# Fitting a Nanobody to AmpD

The surface this nanobody covers on AmpD, a bacterial 1,6-anhydro-N-acetylmuramyl-L-alanine amidase, is mostly loops, with a few helical residues and a little strand. It includes a hydrophobic patch and a loop rich in lysine and arginine.

Target sequence: MTESHFRIENGYLCGVEFCHSPNQDERPKNTSPRLIVIHSISLPPGEFGGSGVRRLFMNELDFNEHPFYSQIKGLKVSSHFFIDRHGEIIQFVSCLKRGWHAGESTWRGEPNCNNYSIGIELEGTETGIFEVDQYASLKKLCVALVDCYPIEAALGHSHIAIPKGRKQDPGANFDWSELSSLGGIDTPR

Starting nanobody: DVQLVESGGGLVQPGGSLRLSCAASGFTFKYFPMGWFRQAPGKEREFIGAINKSGGSTFYAVSVKGRFTISRDNSKNTLYLQMNSLRPEDTAVYYCAAELPYDGDGDDYYYWGQGTLVTVSS

A model of the two together, with the target as the first chain:
């Protein structure tokens, strides 16, 4: 029995939790998503399964809960989607809005990748491997995104960040072949 | 209280070398990417290079690539800049900085040192 397909309506992935992040704004006029950017994240660093990432993107970190949290106080970041170690997806930003995930970046000579990208955070580390359930959810999500938007490529944060080498995620152990079936889009080799 | 304290600056002849240190305290140094910047008199602050949190990846501005080397020792909470083949145009105040480990919208070097002066002159 094959998995059901994901559906995106008006920028929202159907059937998953949505948490409206305040860390977003409007895309430039007449700008559609053309790029998927894959990240890895864990919060506290190296720890999985908690609510740290959700709370970071919602500006809800409890700075007394872990020493690292006070050290990033005031940070305003988000991504459109987060996929935990079990493949469960939370959406934080409409695909039609600009999420704050790419930082200083360029793609094919075009700066400011936040303007025209979809950010997807995978729970993990830059040096670790990702779970089978994460790849399954990621693949289904990317198929839905390609079906809805003029996506031309899926790349890692490390591939778009400037200067080259500034970011390492999702890391060398991310298996790009899991996305090779996405027709018509470029992926790293 | 976060502190970044640079040291090792001074006067050096063209072609010479210097090693700068940046001692970090008040934060969990090993989780933060680090960078070096410089500012020559009357000029804008210039990014010269950075290093990831583990020390495994470095990158450099074109103006210093091949001459400068960034390293870090996470057990000593210290960032280093080895400067070789120095030129008069390398004269500047050198700053270390810590980058927030998550990107948002723009450049996020959040913690800054006070700087150390390097003068390259015969």
């Amino acid at each position: 029995m094959t998995e059901s397909h994901f559906r995106i309506e008006n920028g929202y992935l159907c059937g998953v939790e949505f948490c409206h992040s305040p860390n977003q704004d409007e895309r430039p006029k007449n700008t559609s998503p053309r790029l998927i950017v894959i990240h890895s994240i864990s919060l506290p660093p190296g720890e999985f399964g908690g609510s740290g990432v959700r709370r970071l993107f919602m500006n809800e970190l409890d700075f007394n809960e872990h020493p690292f949290y006070s050290q990033i106080k005031g940070l305003k970041v988000s991504s459109h989607f987060f996929i935990d170690r079990h493949g469960e997806i939370i959406q934080f930003v409409s695909c039609l809005k600009r999420g704050w995930h790419a930082g200083e970046s360029t793609w094919r000579g075009e700066p400011n990748c936040n303007n025209y990208s979809i950010g997807i955070e995978l729970e993990g580390t830059e040096t670790g491997i990702f779970e089978v359930d994460q790849y399954a959810s990621l693949k289904k999500l990317c198929v839905a995104l390609v079906d809805c938007y003029p996506i031309e490529a899926a790349l890692g944060h490390s591939h778009i960040a400037i200067p080259k080498g500034r970011k390492q995620d999702p890391g060398a152990n991310f298996d790009w072949s899991e996305l090779s079936s996405l027709g018509g889009i470029d992926t790293p080799r | 209280d976060v502190q970044l304290v640079e040291s090792g600056g001074g006067l050096v002849q063209p072609g010479g070398s210097l090693r700068l240190s940046c001692a970090a305290s008040g934060f969990t140094f090993k989780y933060f990417p680090m960078g070096w910047f410089r500012q020559a008199p009357g000029k804008e602050r210039e990014f010269i290079g950075a290093i990831n949190k583990s020390g495994g990846s470095t990158f450099y501005a074109v103006s210093v690539k091949g001459r400068f080397t960034i390293s870090r020792d996470n057990s000593k909470n210290t960032l280093y800049l080895q400067m070789n083949s120095l030129r008069p145009e390398d004269t500047a105040v050198y700053y270390c900085a810590a980058e927030l480990p998550y990107d948002g919208d723009g450049d996020d070097y959040y913690y800054w040192g006070q700087g150390t002066l390097v003068t390259v002159s015969s």

Every structure and binding effect here is a computer's prediction, not a measurement. Residues are numbered sequentially along each chain, without an antibody scheme. Each variant applies swaps to the running best, initially the starting nanobody, and residues belong to the binder unless introduced as the target's.

## T28N and K53R

Problem: Thr28 in CDR1 hydrogen-bonds to target Gln71 through both backbone and side chain, while Lys53 in CDR2 grazes target Glu126. Does the binder bind better with T28N and K53R?

Solution: No, predicted binding is worse. Asn28 keeps only the backbone bond and Arg53 makes only glancing contacts, so the lost side-chain bond may be the cost.

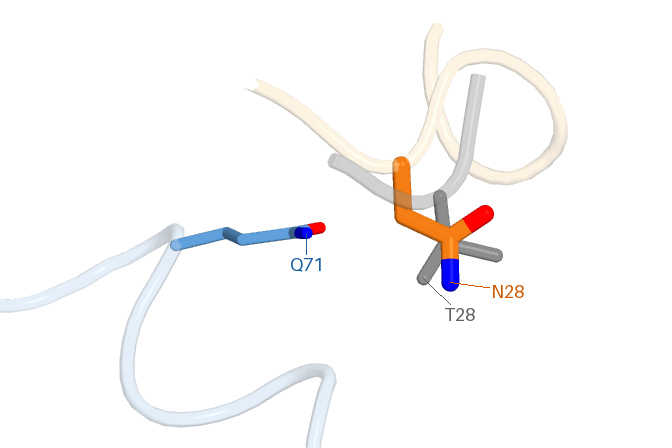
T28N beside target Gln71, with the old side chain gray, the new one orange and target residues blue. Dashes in these pictures mark polar contacts in a single prediction; some don't hold up in repeat predictions, and the text doesn't count them.

## F27Y and Y31N

Problem: In CDR1, Phe27 rests on target Gln71, and Tyr31 on target Pro45 and Phe68. F27Y with Y31N: keep or toss?

Solution: Toss; modelled binding worsens. Both positions retain their partners, but Leu100 leaves target Ile72. Poorer hydrophobic packing is plausible, though neither swap is tested alone.

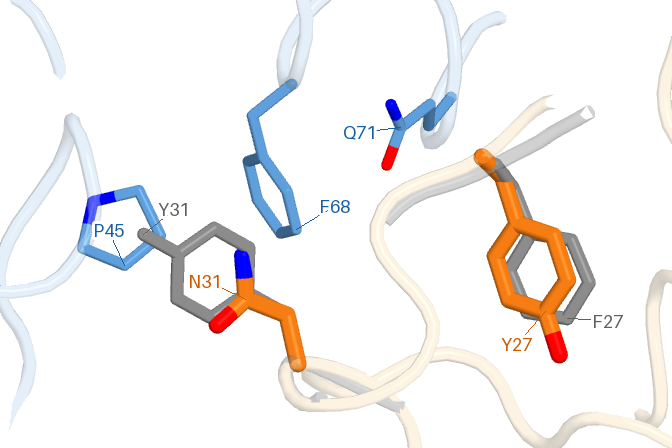
Y31N and F27Y with target Pro45, Phe68 and Gln71.

## G104W and Y110D

Problem: In CDR3, the Gly104 backbone hydrogen-bonds to target Gly103 and Asn114, and Tyr110 brushes target Lys73. If we swap in G104W and Y110D, does the binder hold on any differently?

Solution: Yes, its predicted hold is far weaker, and it cannot be placed reliably. Tryptophan may be too large where glycine brings the backbone so close to the target.

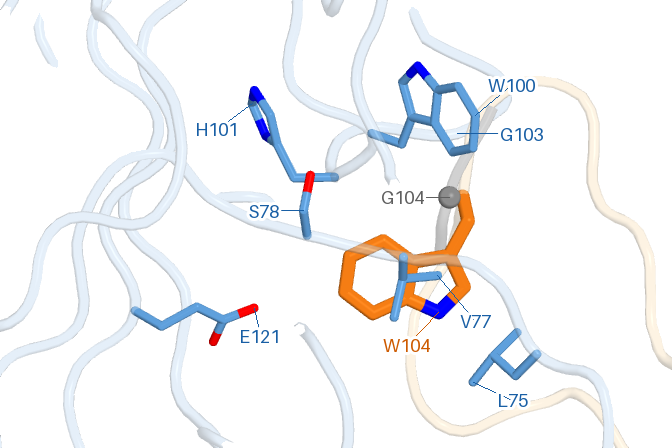
G104W among target Leu75, Val77, Trp100 and Gly103.

## Y31S and Y111A

Problem: Tyr31 covers target Pro45 and Phe68, and Tyr111 in CDR3 hydrogen-bonds to the backbone of target Gln71. Is binding better with Y31S and Y111A?

Solution: No, it is predicted to be about the same, so the running best stands. Ser31 still touches target Phe68. Ala111 has no lasting contact, but Tyr110 takes over the backbone bond, perhaps compensating.

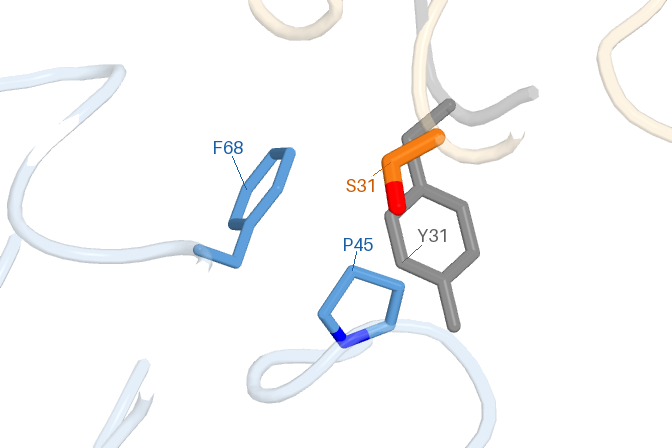
Y31S with target Pro45 and Phe68.

## F32R and Y110V

Problem: Phe32 in CDR1 lies against target Phe68 and Gln71, while Tyr110 skims target Lys73. F32R with Y110V: keep or toss?

Solution: Toss; computed binding worsens greatly, leaving no trustworthy pose. A charge beside target Phe68 may be poorly tolerated, though Y110V could contribute.

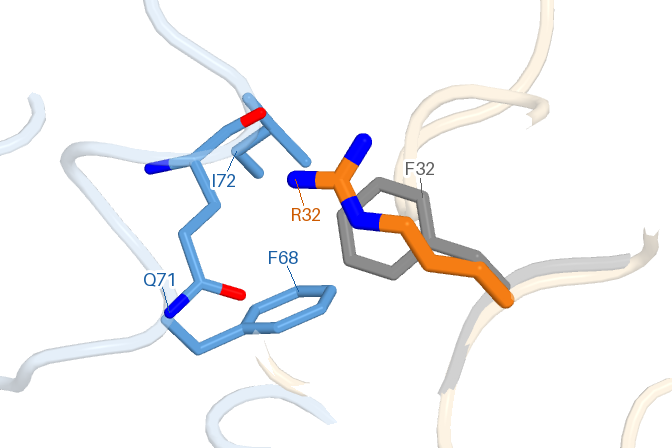
F32R, laid onto the earlier design's pose, with target Phe68, Gln71 and Ile72.

## F59E, E99Q and P101I

Problem: Phe59 in CDR2 spans target Pro163 to Arg166. In CDR3, Glu99 forms a salt bridge with target Arg166, and Pro101 contacts target Phe68 and Ile72 while its backbone bonds to target Lys167. Do F59E, E99Q and P101I change the binder's hold?

Solution: Yes, the expected hold is much weaker, and the pose is uncertain. An aromatic surface, a salt bridge and proline's rigidity go together, and any could matter.

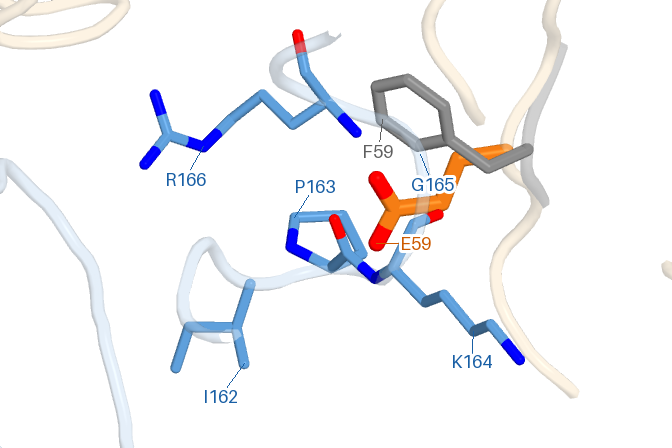
F59E, laid onto the earlier design's pose, with target Ile162 through Arg166.

## E99F and D107R

Problem: Glu99 leans on target Arg166 and pairs with its charge, while Asp107 in CDR3 just reaches target Glu104. Does the binder bind better with E99F and D107R?

Solution: Yes, predicted binding improves, making this the running best. Phe99 lies against target Arg166, Arg107 has no steady partner, and Asp108 gains contact with target Gly103. An aromatic ring can pair favorably with arginine, and removing an acid near target Glu104 may ease repulsion.

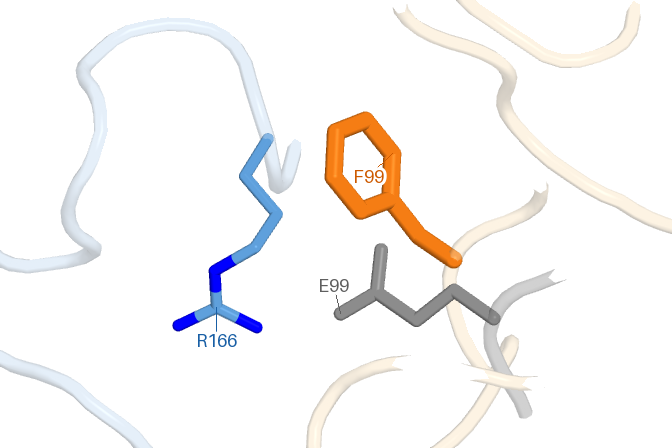
E99F beside target Arg166.

## S57D, P101Q and G104D

Problem: Ser57 in CDR2 hydrogen-bonds to target Gln168, Pro101 meets target Phe68 and Lys167, and Gly104 bonds to target Gly103 and Asn114. S57D, P101Q and G104D: keep or toss?

Solution: Toss; modelled binding falls sharply. With no dependable pose to inspect, we can only suspect that replacing both proline and glycine distorts CDR3.

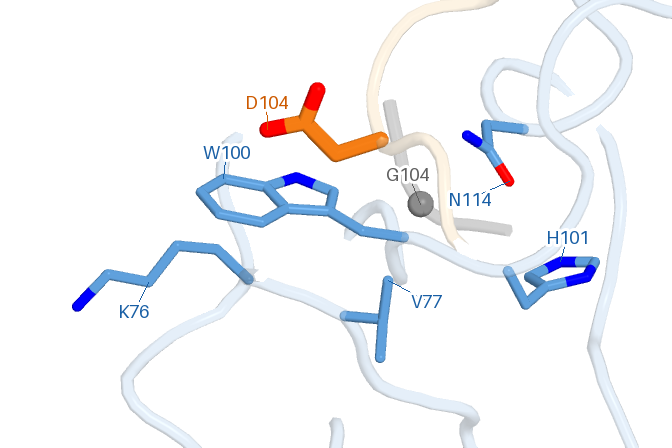
G104D among target Lys76, Val77, Trp100, His101 and Asn114.

## L100P and Y102F

Problem: In CDR3, Leu100 touches target Leu75. Tyr102 sits in the target's hydrophobic patch (Ile41, Leu43, Leu56, Phe68, Ile72 and Leu75) and hydrogen-bonds to the backbone of target Ser42. With L100P and Y102F, does the binder hold on differently?

Solution: Not really; the prediction is much as before, and neither swap is carried forward. Pro100 grazes target Lys167, and Phe102 keeps the patch contacts without the hydrogen bond, suggesting the ring matters more than the hydroxyl.

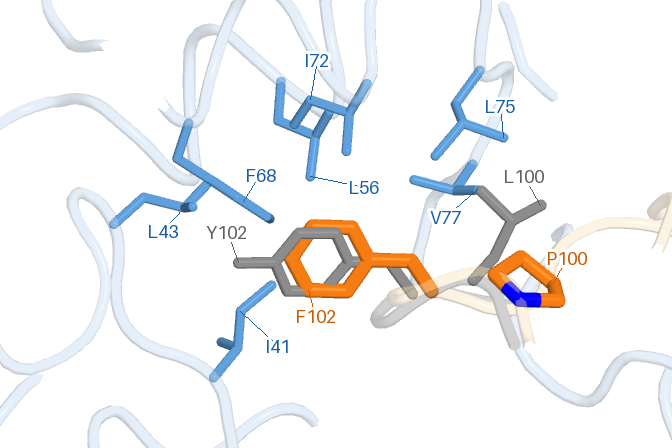
Y102F and L100P with target Ile41, Leu43, Phe68, Ile72 and Leu75.

## F59W, G104W and Y110T

Problem: Phe59 now rests on target Lys164 and Gly165, and Tyr110 on target Gln71, while Gly104 bonds to target Gly103 and Asn114. Is binding better with F59W, G104W and Y110T?

Solution: No, it is predicted to be far worse. Trp59 adds target Gln168, Thr110 loses steady contact, and Trp104 meets target Trp100 but forfeits glycine's backbone bonds. Bulk at 104 may push the loop out of place.

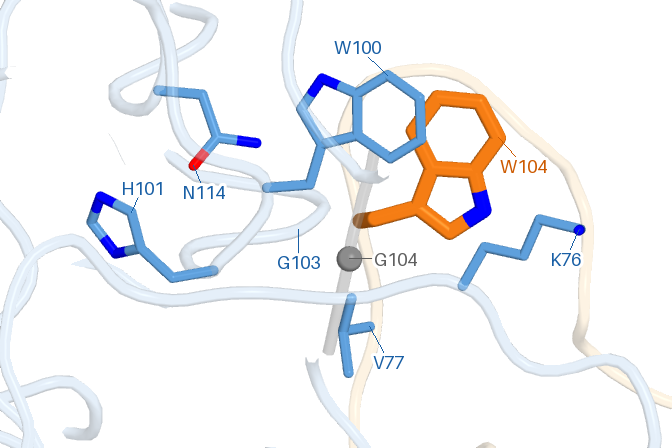
G104W with target Val77, Trp100, Gly103 and Asn114.

## D105M, Y109R and Y110A

Problem: In CDR3, Asp105 salt-bridges target Arg98, touches target Trp100 and lies near the like charge of target Asp25. Tyr109 brushes target Glu104 and Pro163, and Tyr110 contacts target Gln71. D105M, Y109R and Y110A: keep or toss?

Solution: Toss; computed binding worsens. Met105 lies against target Arg98, Trp100 and Asn114, Arg109 skims target Glu104, and Ala110 has no stable partner. Arg107 gains a salt bridge to target Glu104, apparently too little to offset the lost contacts.

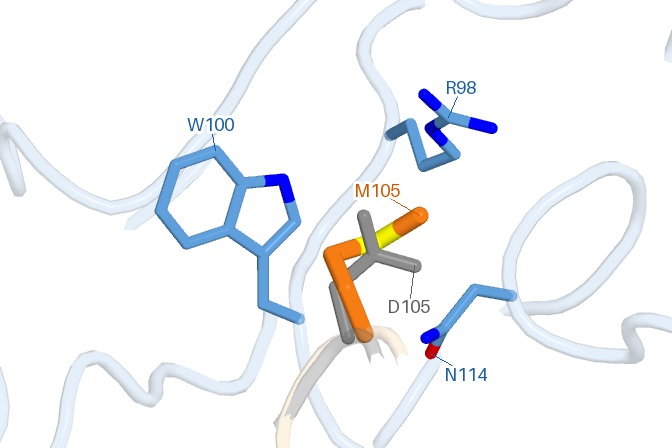
D105M with target Arg98, Trp100 and Asn114.

## A50S and F59D

Problem: In CDR2, Ala50 touches target Gly165, and Phe59 covers target Lys164 and Gly165. If we swap in A50S and F59D, does the hold change?

Solution: Yes, the predicted hold weakens. Ser50 hydrogen-bonds to the backbone of target Gly165 and Asp59 keeps the ring's neighbors, but Ser57 loses its bond to target Gln168. This loop, although basic, may favor a flat nonpolar partner over an acid.

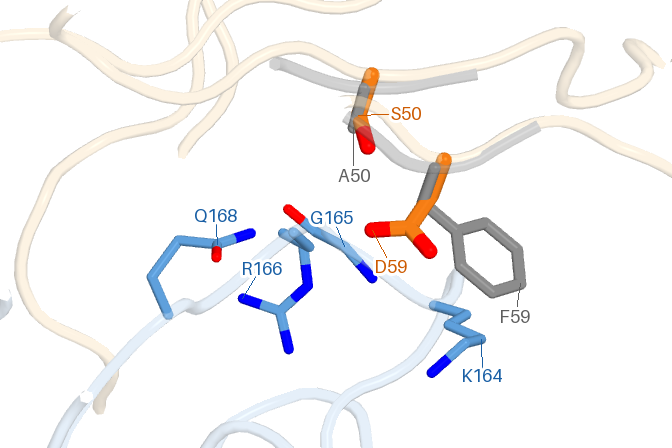
F59D and A50S with target Lys164, Gly165, Arg166 and Gln168.

## Y102F, R107V and Y110F

Problem: Tyr102 occupies the hydrophobic patch, Arg107 has no lasting contact, and Tyr110 leans on target Gln71. Does the binder bind better with Y102F, R107V and Y110F?

Solution: No, modelled binding is worse. Phe102 retains the patch and Val107 grazes target Glu104, but Phe110 disengages and Asp108 stops packing against target Gly103 and Glu104. Since Y102F appears earlier in a neutral variant, the other swaps are likelier causes.

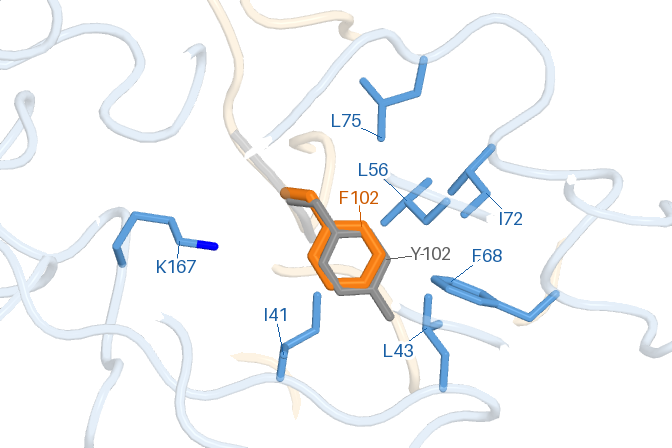
Y102F among target Ile41, Leu43, Leu56, Phe68, Ile72 and Leu75.

## P33N, Y102F and D108E

Problem: Pro33 in CDR1 just reaches target Arg166, and Tyr102 fills the patch. Asp108 in CDR3 contacts target Gly103 and Glu104 and salt-bridges target Arg166. P33N, Y102F and D108E: keep or toss?

Solution: Keep; predicted binding improves, and this becomes the running best. Asn33 hydrogen-bonds to the backbone of target Arg166, and Phe102 adds target Val77. Glu108 still touches target Glu104 and Arg166, without the salt bridge. The new bond and packing may explain the gain, even though Gly104 loses its backbone bonds.

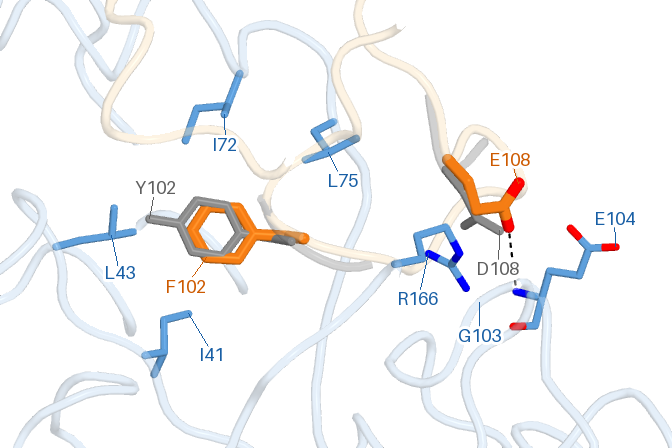
Y102F and D108E with target Ile41, Leu75, Glu104 and Arg166.

## F59E, F102Y and E108Y

Problem: Phe59 covers target Lys164 and Gly165, Phe102 sits in the patch, and Glu108 touches target Arg166 and bonds to the backbone of target Glu104. Do F59E, F102Y and E108Y alter the hold?

Solution: Yes, the computed hold is far weaker. Glu59 and Tyr102 keep the same neighbors, while Tyr108 has no steady contact. That loss and another acid at 59 are both plausible causes.

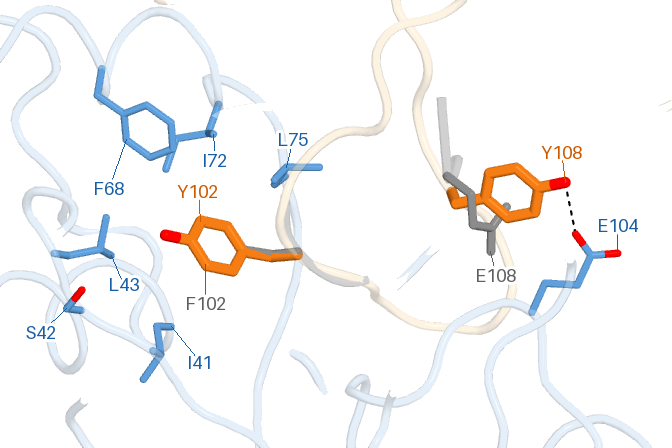
F102Y and E108Y with target Ile41, Ser42, Phe68 and Glu104.

## N52S and L100P

Problem: Asn52 in CDR2 rests on target Gln168, and Leu100 now only brushes target Leu75 and Lys167. Is binding better with N52S and L100P?

Solution: Yes, it is predicted to be better, and both swaps join the running best. Ser52 keeps target Gln168, Pro100 grazes target Lys167, Gly104 regains its backbone bonds, and Tyr110 meets target Arg166. Proline may steady CDR3, but the earlier L100P variant is neutral, so context or Ser52 may be responsible.

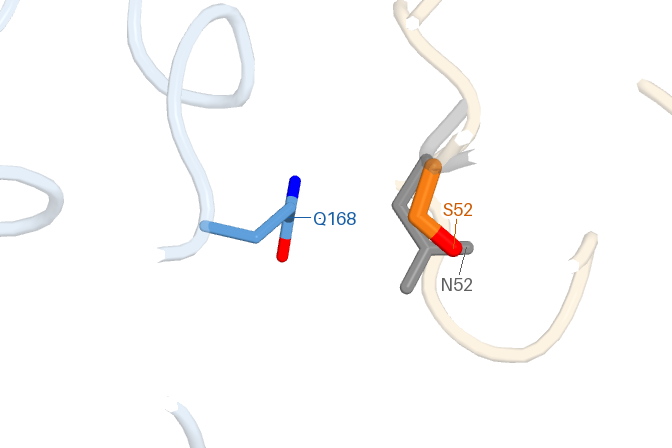
N52S beside target Gln168.

## D103E and Y110F

Problem: Asp103 in CDR3 nestles among target Ala102, Gly103 and Lys167, hydrogen-bonds to target His157 and salt-bridges target Arg166, which Tyr110 also touches. D103E with Y110F: keep or toss?

Solution: Toss; expected binding worsens greatly. Glu103 retains only target Arg166, while Phe110 keeps that arginine and adds target Pro163. Glutamate preserves the charge but is probably too long for this niche.

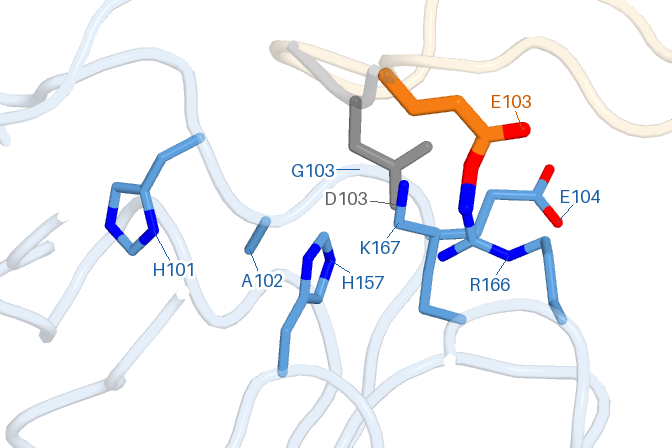
D103E with target Ala102, Gly103, His157, Arg166 and Lys167.

## F27Y, F102Y and G104L

Problem: Phe27 touches target Gln71, Phe102 occupies the patch, and Gly104 bonds to target Gly103 and Asn114. With F27Y, F102Y and G104L, does the binder hold on differently?

Solution: Yes, its predicted hold is much weaker. Both tyrosines preserve the old contacts, while Leu104 meets target Leu75 and Lys76 and loses the backbone bonds. Crowding at 104 is again a likely cause.

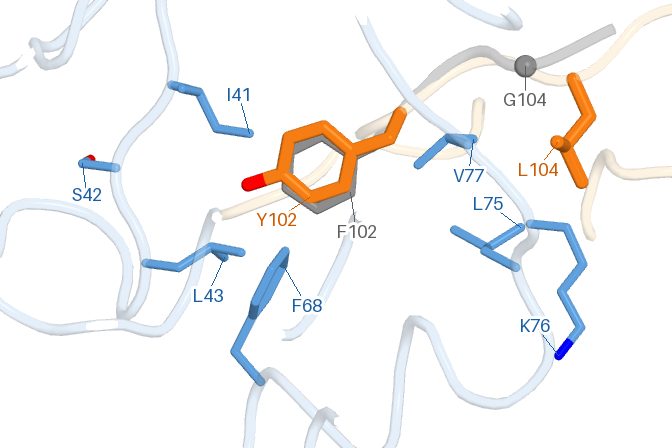
F102Y and G104L with target Ile41, Phe68, Leu75, Lys76 and Val77.

## What AmpD wants from a binder

The best design overall carries P33N, N52S, E99F, L100P, Y102F, D107R and D108E. It is predicted to bind far better than the start, with a confidently modelled interface.

Final sequence: DVQLVESGGGLVQPGGSLRLSCAASGFTFKYFNMGWFRQAPGKEREFIGAISKSGGSTFYAVSVKGRFTISRDNSKNTLYLQMNSLRPEDTAVYYCAAFPPFDGDGREYYYWGQGTLVTVSS

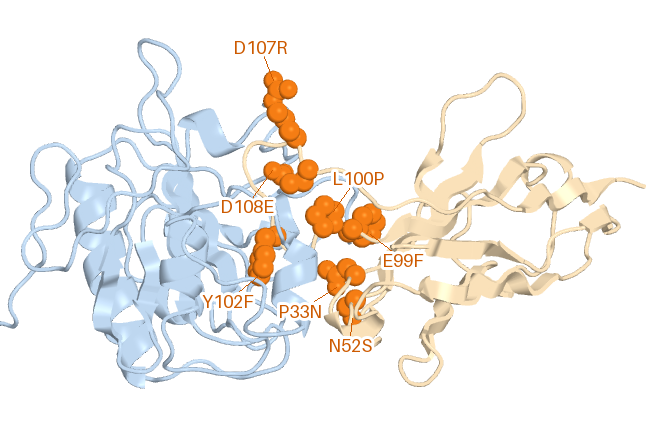
The final complex, with the target pale blue, the binder pale orange and side chains that differ from the start as orange spheres.

The predictions favor an interface centered on CDR3: Pro101 and an aromatic ring at 102 against the hydrophobic patch, a short acid at 103 by target His157 and Arg166, and glycine at 104 for a close backbone approach. Along the target's basic loop they favor phenylalanine at 59 and 99, a hydrogen-bonding side chain at 33 and a small polar one at 52. Phe27, Thr28 and Phe32 gather around target Gln71.

They disfavor any side chain at 104, a longer acid at 103, acids at 59, arginine at 32, and replacing Pro101 or Tyr110. Because the swaps come in groups, each preference is an inference, but together the predictions favor close fit over simply matching the target's charges.